Q: What is the target, and where does the binder sit on it?

A: It is an HPt domain-containing protein from unclassified Paracoccaceae, possibly just one domain of it. The binder, a nanobody, sits on a helical surface that mixes hydrophobic, polar and charged side chains. All structures and binding outcomes here come from a structure prediction model, not from experiments.

Q: I number each chain sequentially, without an antibody scheme.

The target is: MTDEILNKRVLGELSEQLSHDTAEMLLTRYEDEANALMTLLNSQQGKDAPVEDLIKDIHKTAGSSAQLGLSAMRHKLNVIEVNVKQQGVDALWSEIDNLNTLWKDSKDAIRNEGFLS

The starting nanobody is: QVQLQESGGGLVQPGGSLTLSCAASGYIDDIATMGWFRQAPGKENEGVAAIFLSYGVATYADSVKGRFTISRDNAKDTVYLRMNSLKPEDTAIYYCASLDLLLLKRSLADYWGQGTQVTVSS

The predicted pose of the binder on its target:
């Protein structure tokens, strides 16, 4: 794992100061949120959705990513949000494969740190 | 900028209850965690409770667990601190704050309210 995918200092402080169980609960809720976003974005429902609803969902998950030390997810989602606002929704679809890969790698990184069984 | 406004403080007898409110306004889209701190006379500022707004996950200081409950109403951009079984040692100025992380550390607070006085008479 690299610091680019995870901010290990943030995760360490969350686990140490809140407990491992609370950090696990936060990361479980995050995995559910991110999985739901990726499912939507990879579906026809997502392609048919209003762009402003997609931007709202992307923005919210980027904020959750920052809070939990998912640094690469935060950055990618922020860039996608900006590009969609400036260039239109096709900027999102052109990034979906890269985002899918990043999310898979991010889940693996979280598990390698001892969270999410 | 962000403004946080507390309300609901007051005088209460030991064993009584109060609910504090904190309304957030301004540029609040980036606030993901909010919490409460308190300053008692002659004591250091201490964290009381905090909540991660999206997930509703909360943390509490040991001294208030089981007596205090933090909750949120995201539609109103407001968090609440319901305080039950109040003790004289709960007497303090209570401050609402936004937090960088879901941790009860003063150094992680970005925006602060003006404070509301809670007095528990013995």
């Amino acid at each position: 794992m690299t610091d680019e995918i995870l901010n290990k200092r943030v995760l360490g402080e969350l686990s140490e100061q809140l407990s491992h169980d609370t950090a696990e609960m936060l990361l479980t809720r995050y995995e559910d949120e991110a999985n739901a976003l990726m499912t939507l974005l990879n579906s026809q429902q997502g392609k048919d959705a209003p762009v402003e609803d997609l931007i709202k969902d992307i923005h919210k998950t980027a904020g959750s990513s920052a809070q939990l030390g998912l640094s690469a997810m935060r950055h990618k989602l922020n860039v996608i949000e900006v590009n969609v606002k400036q260039q239109g929704v096709d900027a999102l679809w052109s990034e979906i494969d890269n985002l899918n890969t990043l999310w898979k790698d991010s889940k693996d990184a979280i598990r390698n740190e001892g969270f999410l069984s | 900028q962000v403004q946080l406004q507390e309300s609901g403080g007051g005088l209460v007898q030991p064993g009584g209850s109060l609910t504090l409110s904190c309304a957030a306004s301004g540029y609040i889209d980036d606030i993901a965690t909010m919490g409460w701190f308190r300053q008692a006379p002659g004591k250091e500022n201490e964290g009381v409770a905090a909540i991660f707004l999206s997930y509703g996950v909360a943390t509490y200081a040991d001294s208030v667990k089981g007596r205090f409950t933090i909750s949120r109403d995201n539609a109103k951009d407001t968090v609440y601190l319901r305080m039950n079984s109040l003790k004289p040692e709960d007497t303090a100025i209570y401050y609402c704050a936004s937090l960088d992380l879901l941790l009860l550390k003063r150094s992680l607070a970005d925006y602060w309210g003006q404070g509301t006085q809670v007095t528990v008479s013995s």

The first step is D to N at position 100, in the binder's CDR3. What happens?

A: D100 hydrogen bonds through its backbone to target Q67. With the mutation, predicted affinity rises sharply, and this design becomes the baseline, the best so far, on which the next mutation is made. N100 keeps the same bond, so the contacts don't explain the gain. Removing a negative charge near the interface may help.

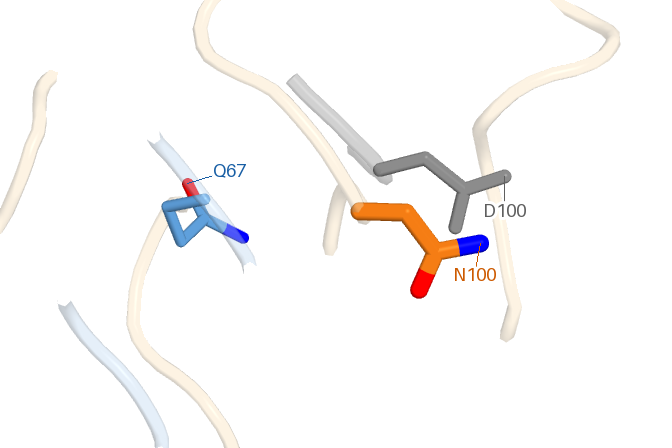
D to N at position 100 beside target Q67, with the old side chain gray, the new one orange and target residues blue. In every panel, a dashed line is a polar contact in that particular model; a bond that most other predictions lack is treated as absent in the text.

Q: What about Y to Q at position 55, in CDR2?

A: Y55 lies against target R29 and Y30 and hydrogen bonds to E33. The variant scores far below the baseline, and the model cannot place it reliably. Glutamine can form hydrogen bonds, but probably lacks the reach and broad surface of tyrosine.

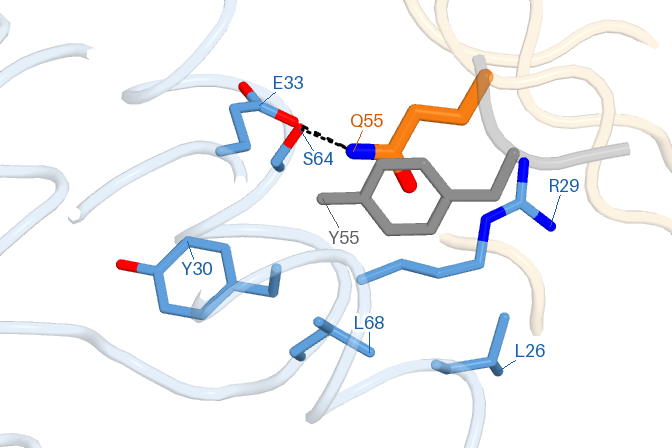
Y to Q at position 55, with target R29, Y30 and E33.

Q: And L to F at position 103, in CDR3?

A: L103 nestles among target E13, L14, Q17 and L18. Computed binding goes down, so leucine stays. F103 misses L18 while keeping the others. Elsewhere, binder F52 loses target L26 and binder L101 loses target V10, though the backbone of binder L102 gains a hydrogen bond to target Q67. The larger ring may shift how the loops sit.

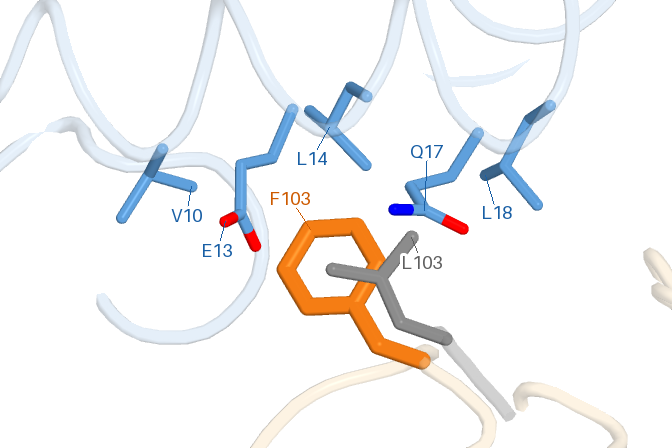
L to F at position 103, among target V10, E13, L14, Q17 and L18.

Q: How does Y to K at position 55 fare?

A: It replaces the tyrosine that touches target R29 and Y30 and bonds to E33. This variant is far less likely to bind, by the model, and has no dependable predicted placement. Lysine could in principle pair with E33, but it lacks the ring and may be repelled by R29.

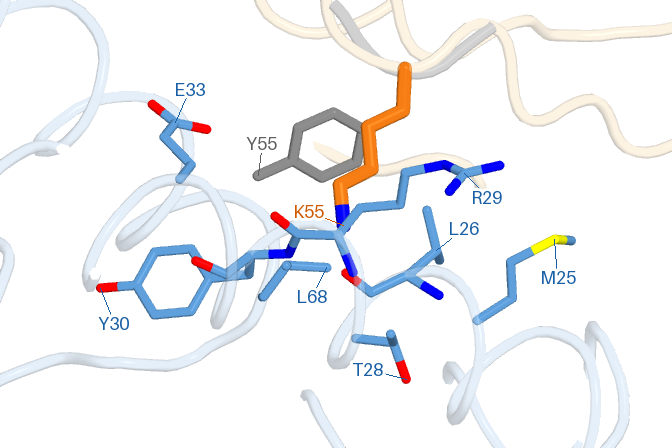
Y to K at position 55, laid onto the earlier design's pose near target R29, Y30 and E33.

Q: What does T to F at position 59, in CDR2, do?

A: T59 rests against target L18. Predicted affinity falls steeply, and threonine is retained. The variant's position on the target is uncertain. Phenylalanine often suits a leucine neighbour, but there may be too little room here.

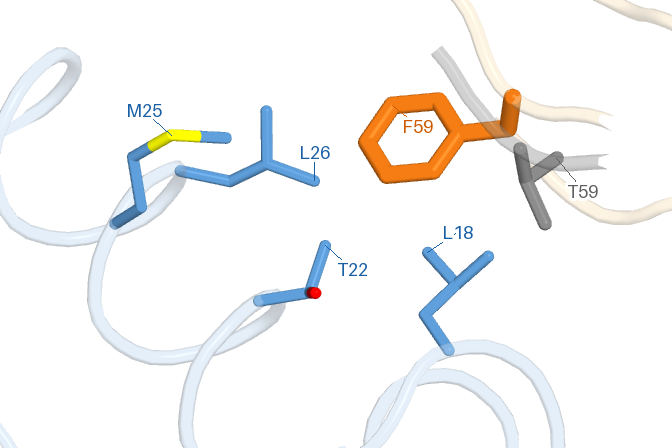
T to F at position 59, facing target L18, T22, M25 and L26.

Q: Next is Y to F at position 55. What follows?

A: This keeps the ring that meets target R29 and Y30 and removes the hydroxyl that bonds to E33. It scores far below the baseline. F55 touches R29, Y30 and E33, and its backbone bonds to R29, but the hydrogen bond to E33 is gone. Binder F52 also loses target L26, while binder L102 gains a backbone bond to target Q67. The missing hydroxyl is the likeliest cause.

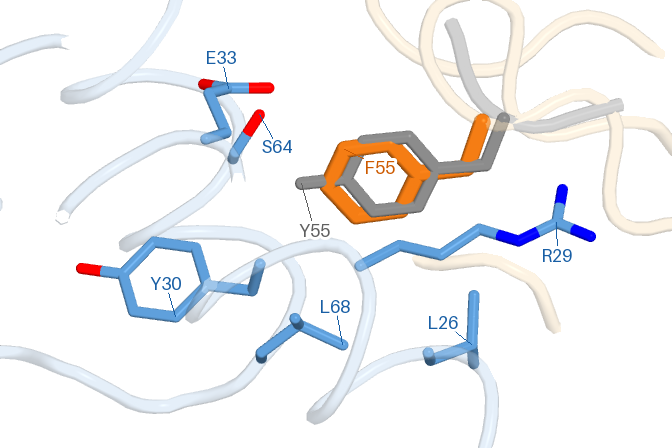
Y to F at position 55, beside target R29, Y30 and E33.

Q: What about L to Q at position 103?

A: The leucine contacts target E13, L14, Q17 and L18. Computed binding goes down a long way. Q103 only grazes target V10, E13 and L14, which suggests that its long polar side chain settles poorly on this partly hydrophobic patch.

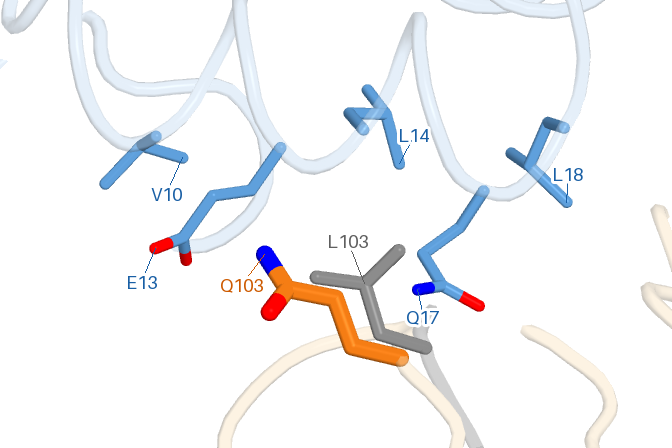
L to Q at position 103, with target V10, E13, L14, Q17 and L18.

Q: And Y to R at position 55?

A: The baseline's tyrosine meets target R29 and Y30 and bonds to E33. Predicted affinity falls greatly, and no trustworthy complex emerges. Arginine has a flat, hydrogen-bonding tip, but its different shape and its positive charge near R29 may work against it.

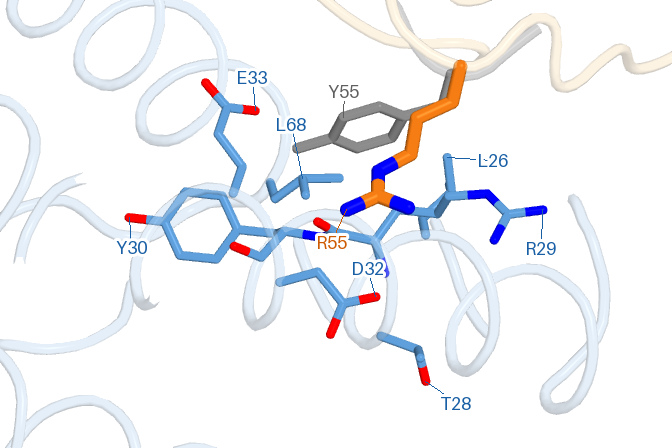
Y to R at position 55, overlaid on the earlier design's pose with target R29, Y30 and E33.

Q: How does L to T at position 101, in CDR3, turn out?

A: L101 touches target V10 and Q67. By the model, the variant is much less likely to bind, so the baseline stands. T101 merely brushes target L14, and binder K105 loses its salt bridge to target E13. Threonine is probably too short to span the surface that leucine covers.

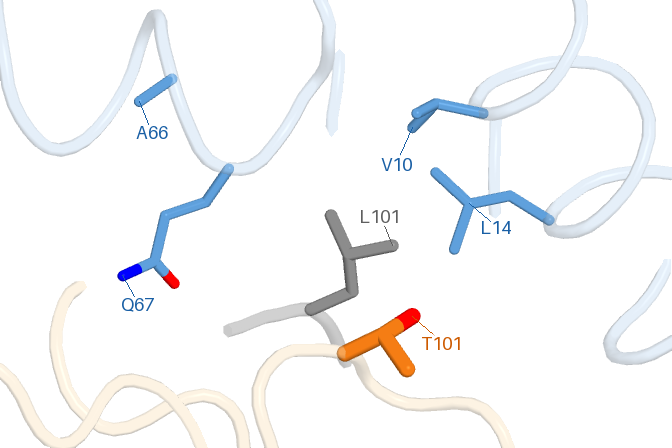
L to T at position 101, near target V10, L14, A66 and Q67.

Q: What happens with A to Y at position 32, in CDR1?

A: A32 contacts target Q67. Computed binding goes up, and the baseline now carries both Y32 and N100. Y32 keeps the Q67 contact, extends over target K60 and G63, and hydrogen bonds to the backbone of target H59. Because glycine has no side chain, G63 probably leaves room for the ring to lie against the helix.

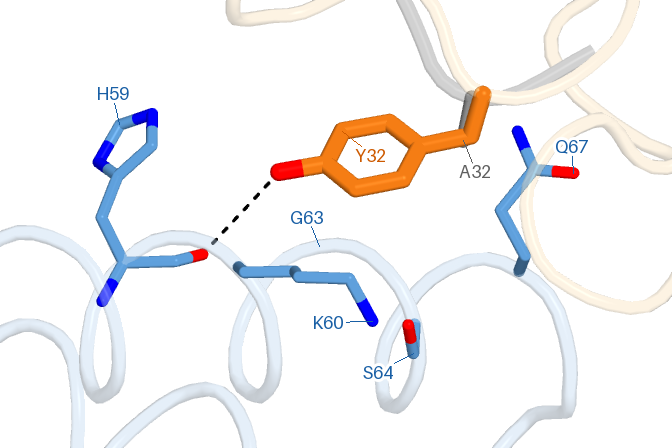
A to Y at position 32, with target H59, K60, G63, S64 and Q67.

Q: On this baseline, what does Y to R at position 55 do?

A: Here Y55 lies against target R29, Y30 and E33, bonding to E33 and, through its backbone, to R29. The variant scores far below the baseline and again cannot be placed with confidence. Binder Y32 apparently cannot make up for the lost tyrosine.

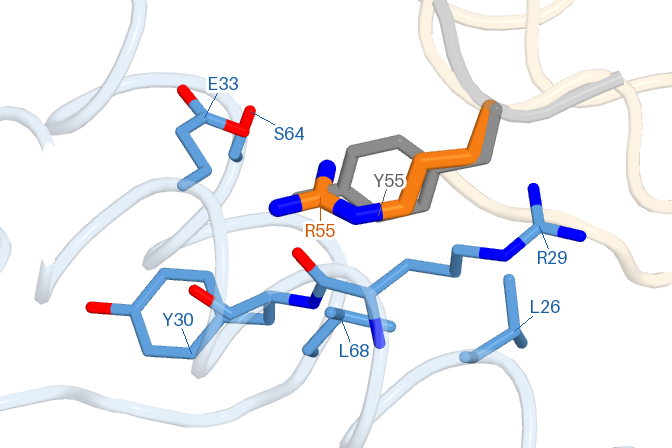
Y to R at position 55, superimposed on the earlier design's pose beside target R29, Y30 and E33.

Q: And L to Q at position 103, with binder Y32 present?

A: L103 still touches target E13, L14, Q17 and L18. Predicted affinity falls heavily. Q103 keeps only Q17, so lost contact with the target's leucines, with nothing gained in return, may be responsible.

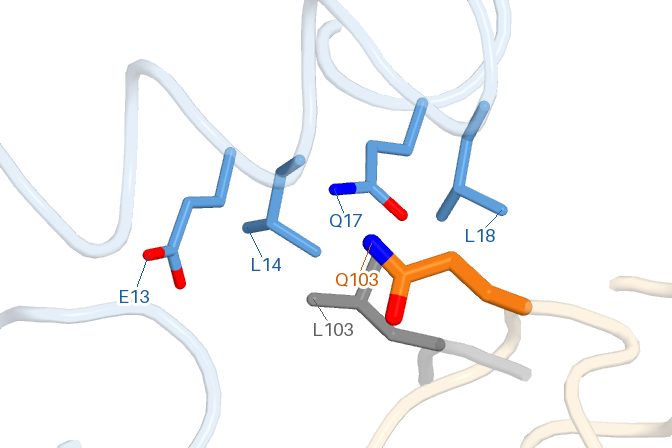
L to Q at position 103, beside target E13, L14, Q17 and L18.

Q: The next step is D to N at position 29, in CDR1. What is the result?

A: Binder D29 makes only glancing contact with target H59. Computed binding is about unchanged, and the mutation is not carried forward. N29 stays just as peripheral, so this charge probably matters little.

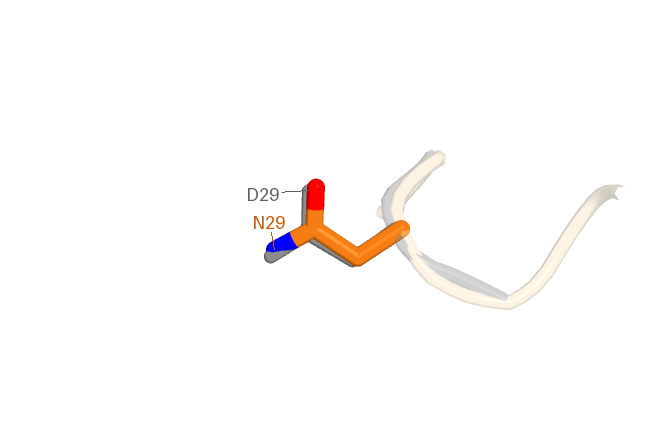
D to N at position 29, with no target residue close enough to be drawn.

Q: What about T to L at position 33, also in CDR1?

A: Binder T33 hydrogen bonds to target Q67. With leucine, the design is far less likely to bind, by the model, and its placement is unreliable. Leucine's side chain cannot make that bond, and its bulk may also crowd Q67.

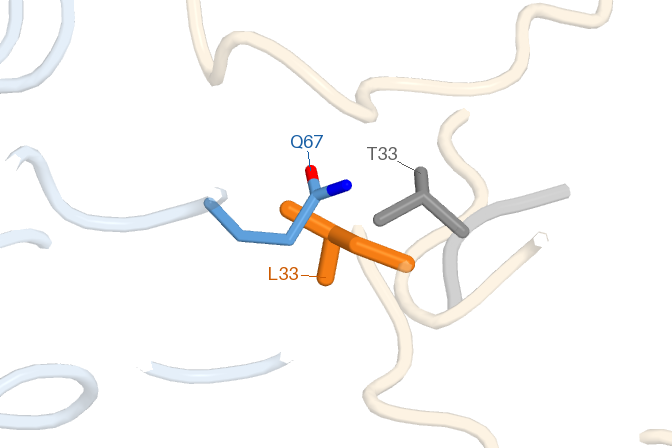
T to L at position 33, next to target Q67.

Q: How does Y to F at position 55 fare on the current baseline?

A: The tyrosine touches target R29, Y30 and E33, with hydrogen bonds to R29 and E33. The variant scores below the baseline. F55 preserves the packing and its backbone bond to R29, losing only the hydrogen bond to E33. That points more directly to a contribution from the hydroxyl.

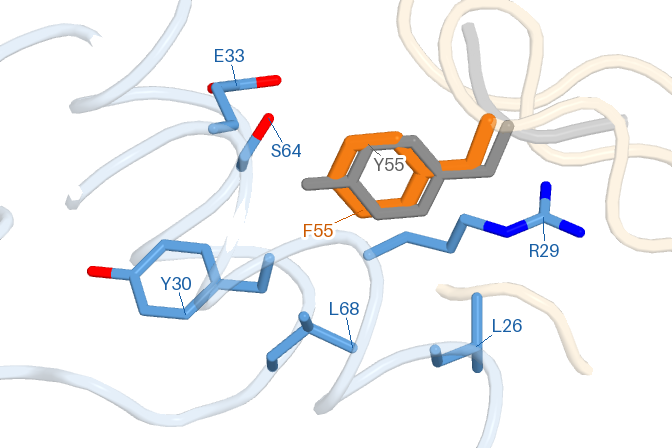
Y to F at position 55, among target L26, R29, Y30 and E33.

Q: And L to T at position 103?

A: The leucine covers target E13, L14, Q17 and L18. Predicted affinity holds roughly level, and the baseline keeps L103. T103 only skims E13 and Q17, but binder L101 and K105 gain packing against target E13, and K105 forms a salt bridge with target E16. These gains may offset the loss, with the small threonine letting the loop resettle in a way that glutamine and phenylalanine do not.

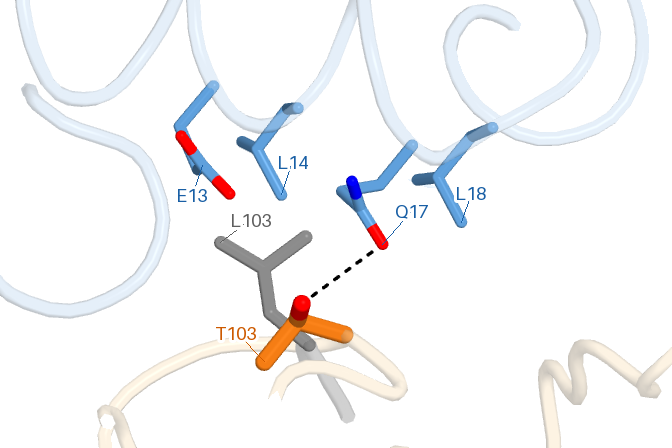
L to T at position 103, with target E13, L14, Q17 and L18.

Q: What does T to P at position 33 do?

A: It replaces the threonine that hydrogen bonds to target Q67. Computed binding goes down sharply, so threonine stays. P33 touches Q67 without bonding to it. Binder Y32 loses target G63 and Q67, and binder D30 loses its hydrogen bond to target H59. Instead, binder D29 bonds to H59, binder I31 meets G63, and binder Y55 bonds to target S64. Proline's rigid backbone probably reshapes CDR1, adding to the cost of the missing hydroxyl.

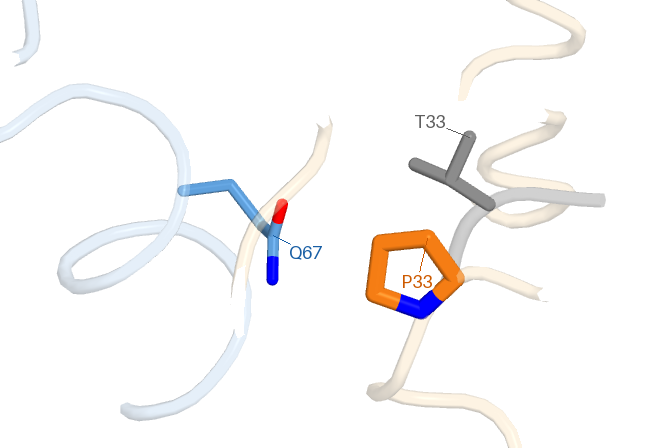
T to P at position 33, beside target Q67.

Q: Which design comes out best overall?

A: The one combining D to N at position 100 with A to Y at position 32. It scores far above the starting nanobody, and its interface is predicted with confidence.

Its sequence is: QVQLQESGGGLVQPGGSLTLSCAASGYIDDIYTMGWFRQAPGKENEGVAAIFLSYGVATYADSVKGRFTISRDNAKDTVYLRMNSLKPEDTAIYYCASLNLLLLKRSLADYWGQGTQVTVSS

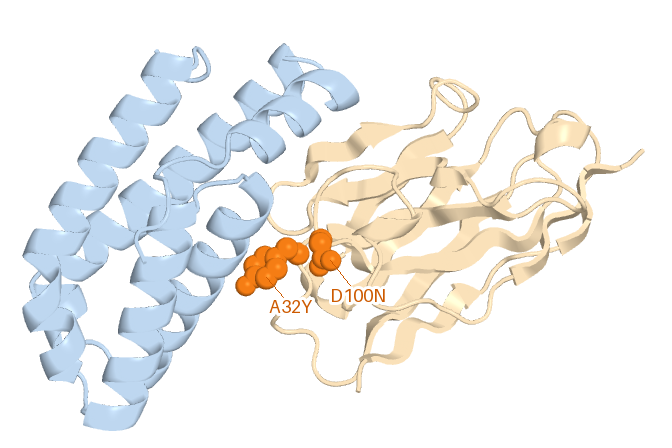
The whole final complex, with the target pale blue, the binder pale orange, and the changed side chains, Y32 and N100, as orange spheres.

Q: So what does this target want from a binder?

A: The predictions favor hydrogen bonds around target Q67, supplied by binder T33 and the backbones of L99 and N100. They prefer neutral asparagine to aspartate at binder position 100, and tyrosine to alanine at position 32, where the ring reaches target K60 and G63. At position 55 they favor tyrosine over every replacement tried, apparently for both its ring against target R29 and Y30 and its hydroxyl toward E33.

They also favor hydrophobic cover for target V10, L14, L18 and L26, provided largely by binder F52, V57, L101, L102 and L103, although only L101 and L103 among these are tested. Leucine is preferred to threonine at position 101, while position 103 tolerates threonine, perhaps because its neighbours compensate.

The changes to avoid in the binder, by the model, are replacing Y55, leucine or proline at position 33, threonine at 101, glutamine at 103, and the bulk of phenylalanine at 59 or 103.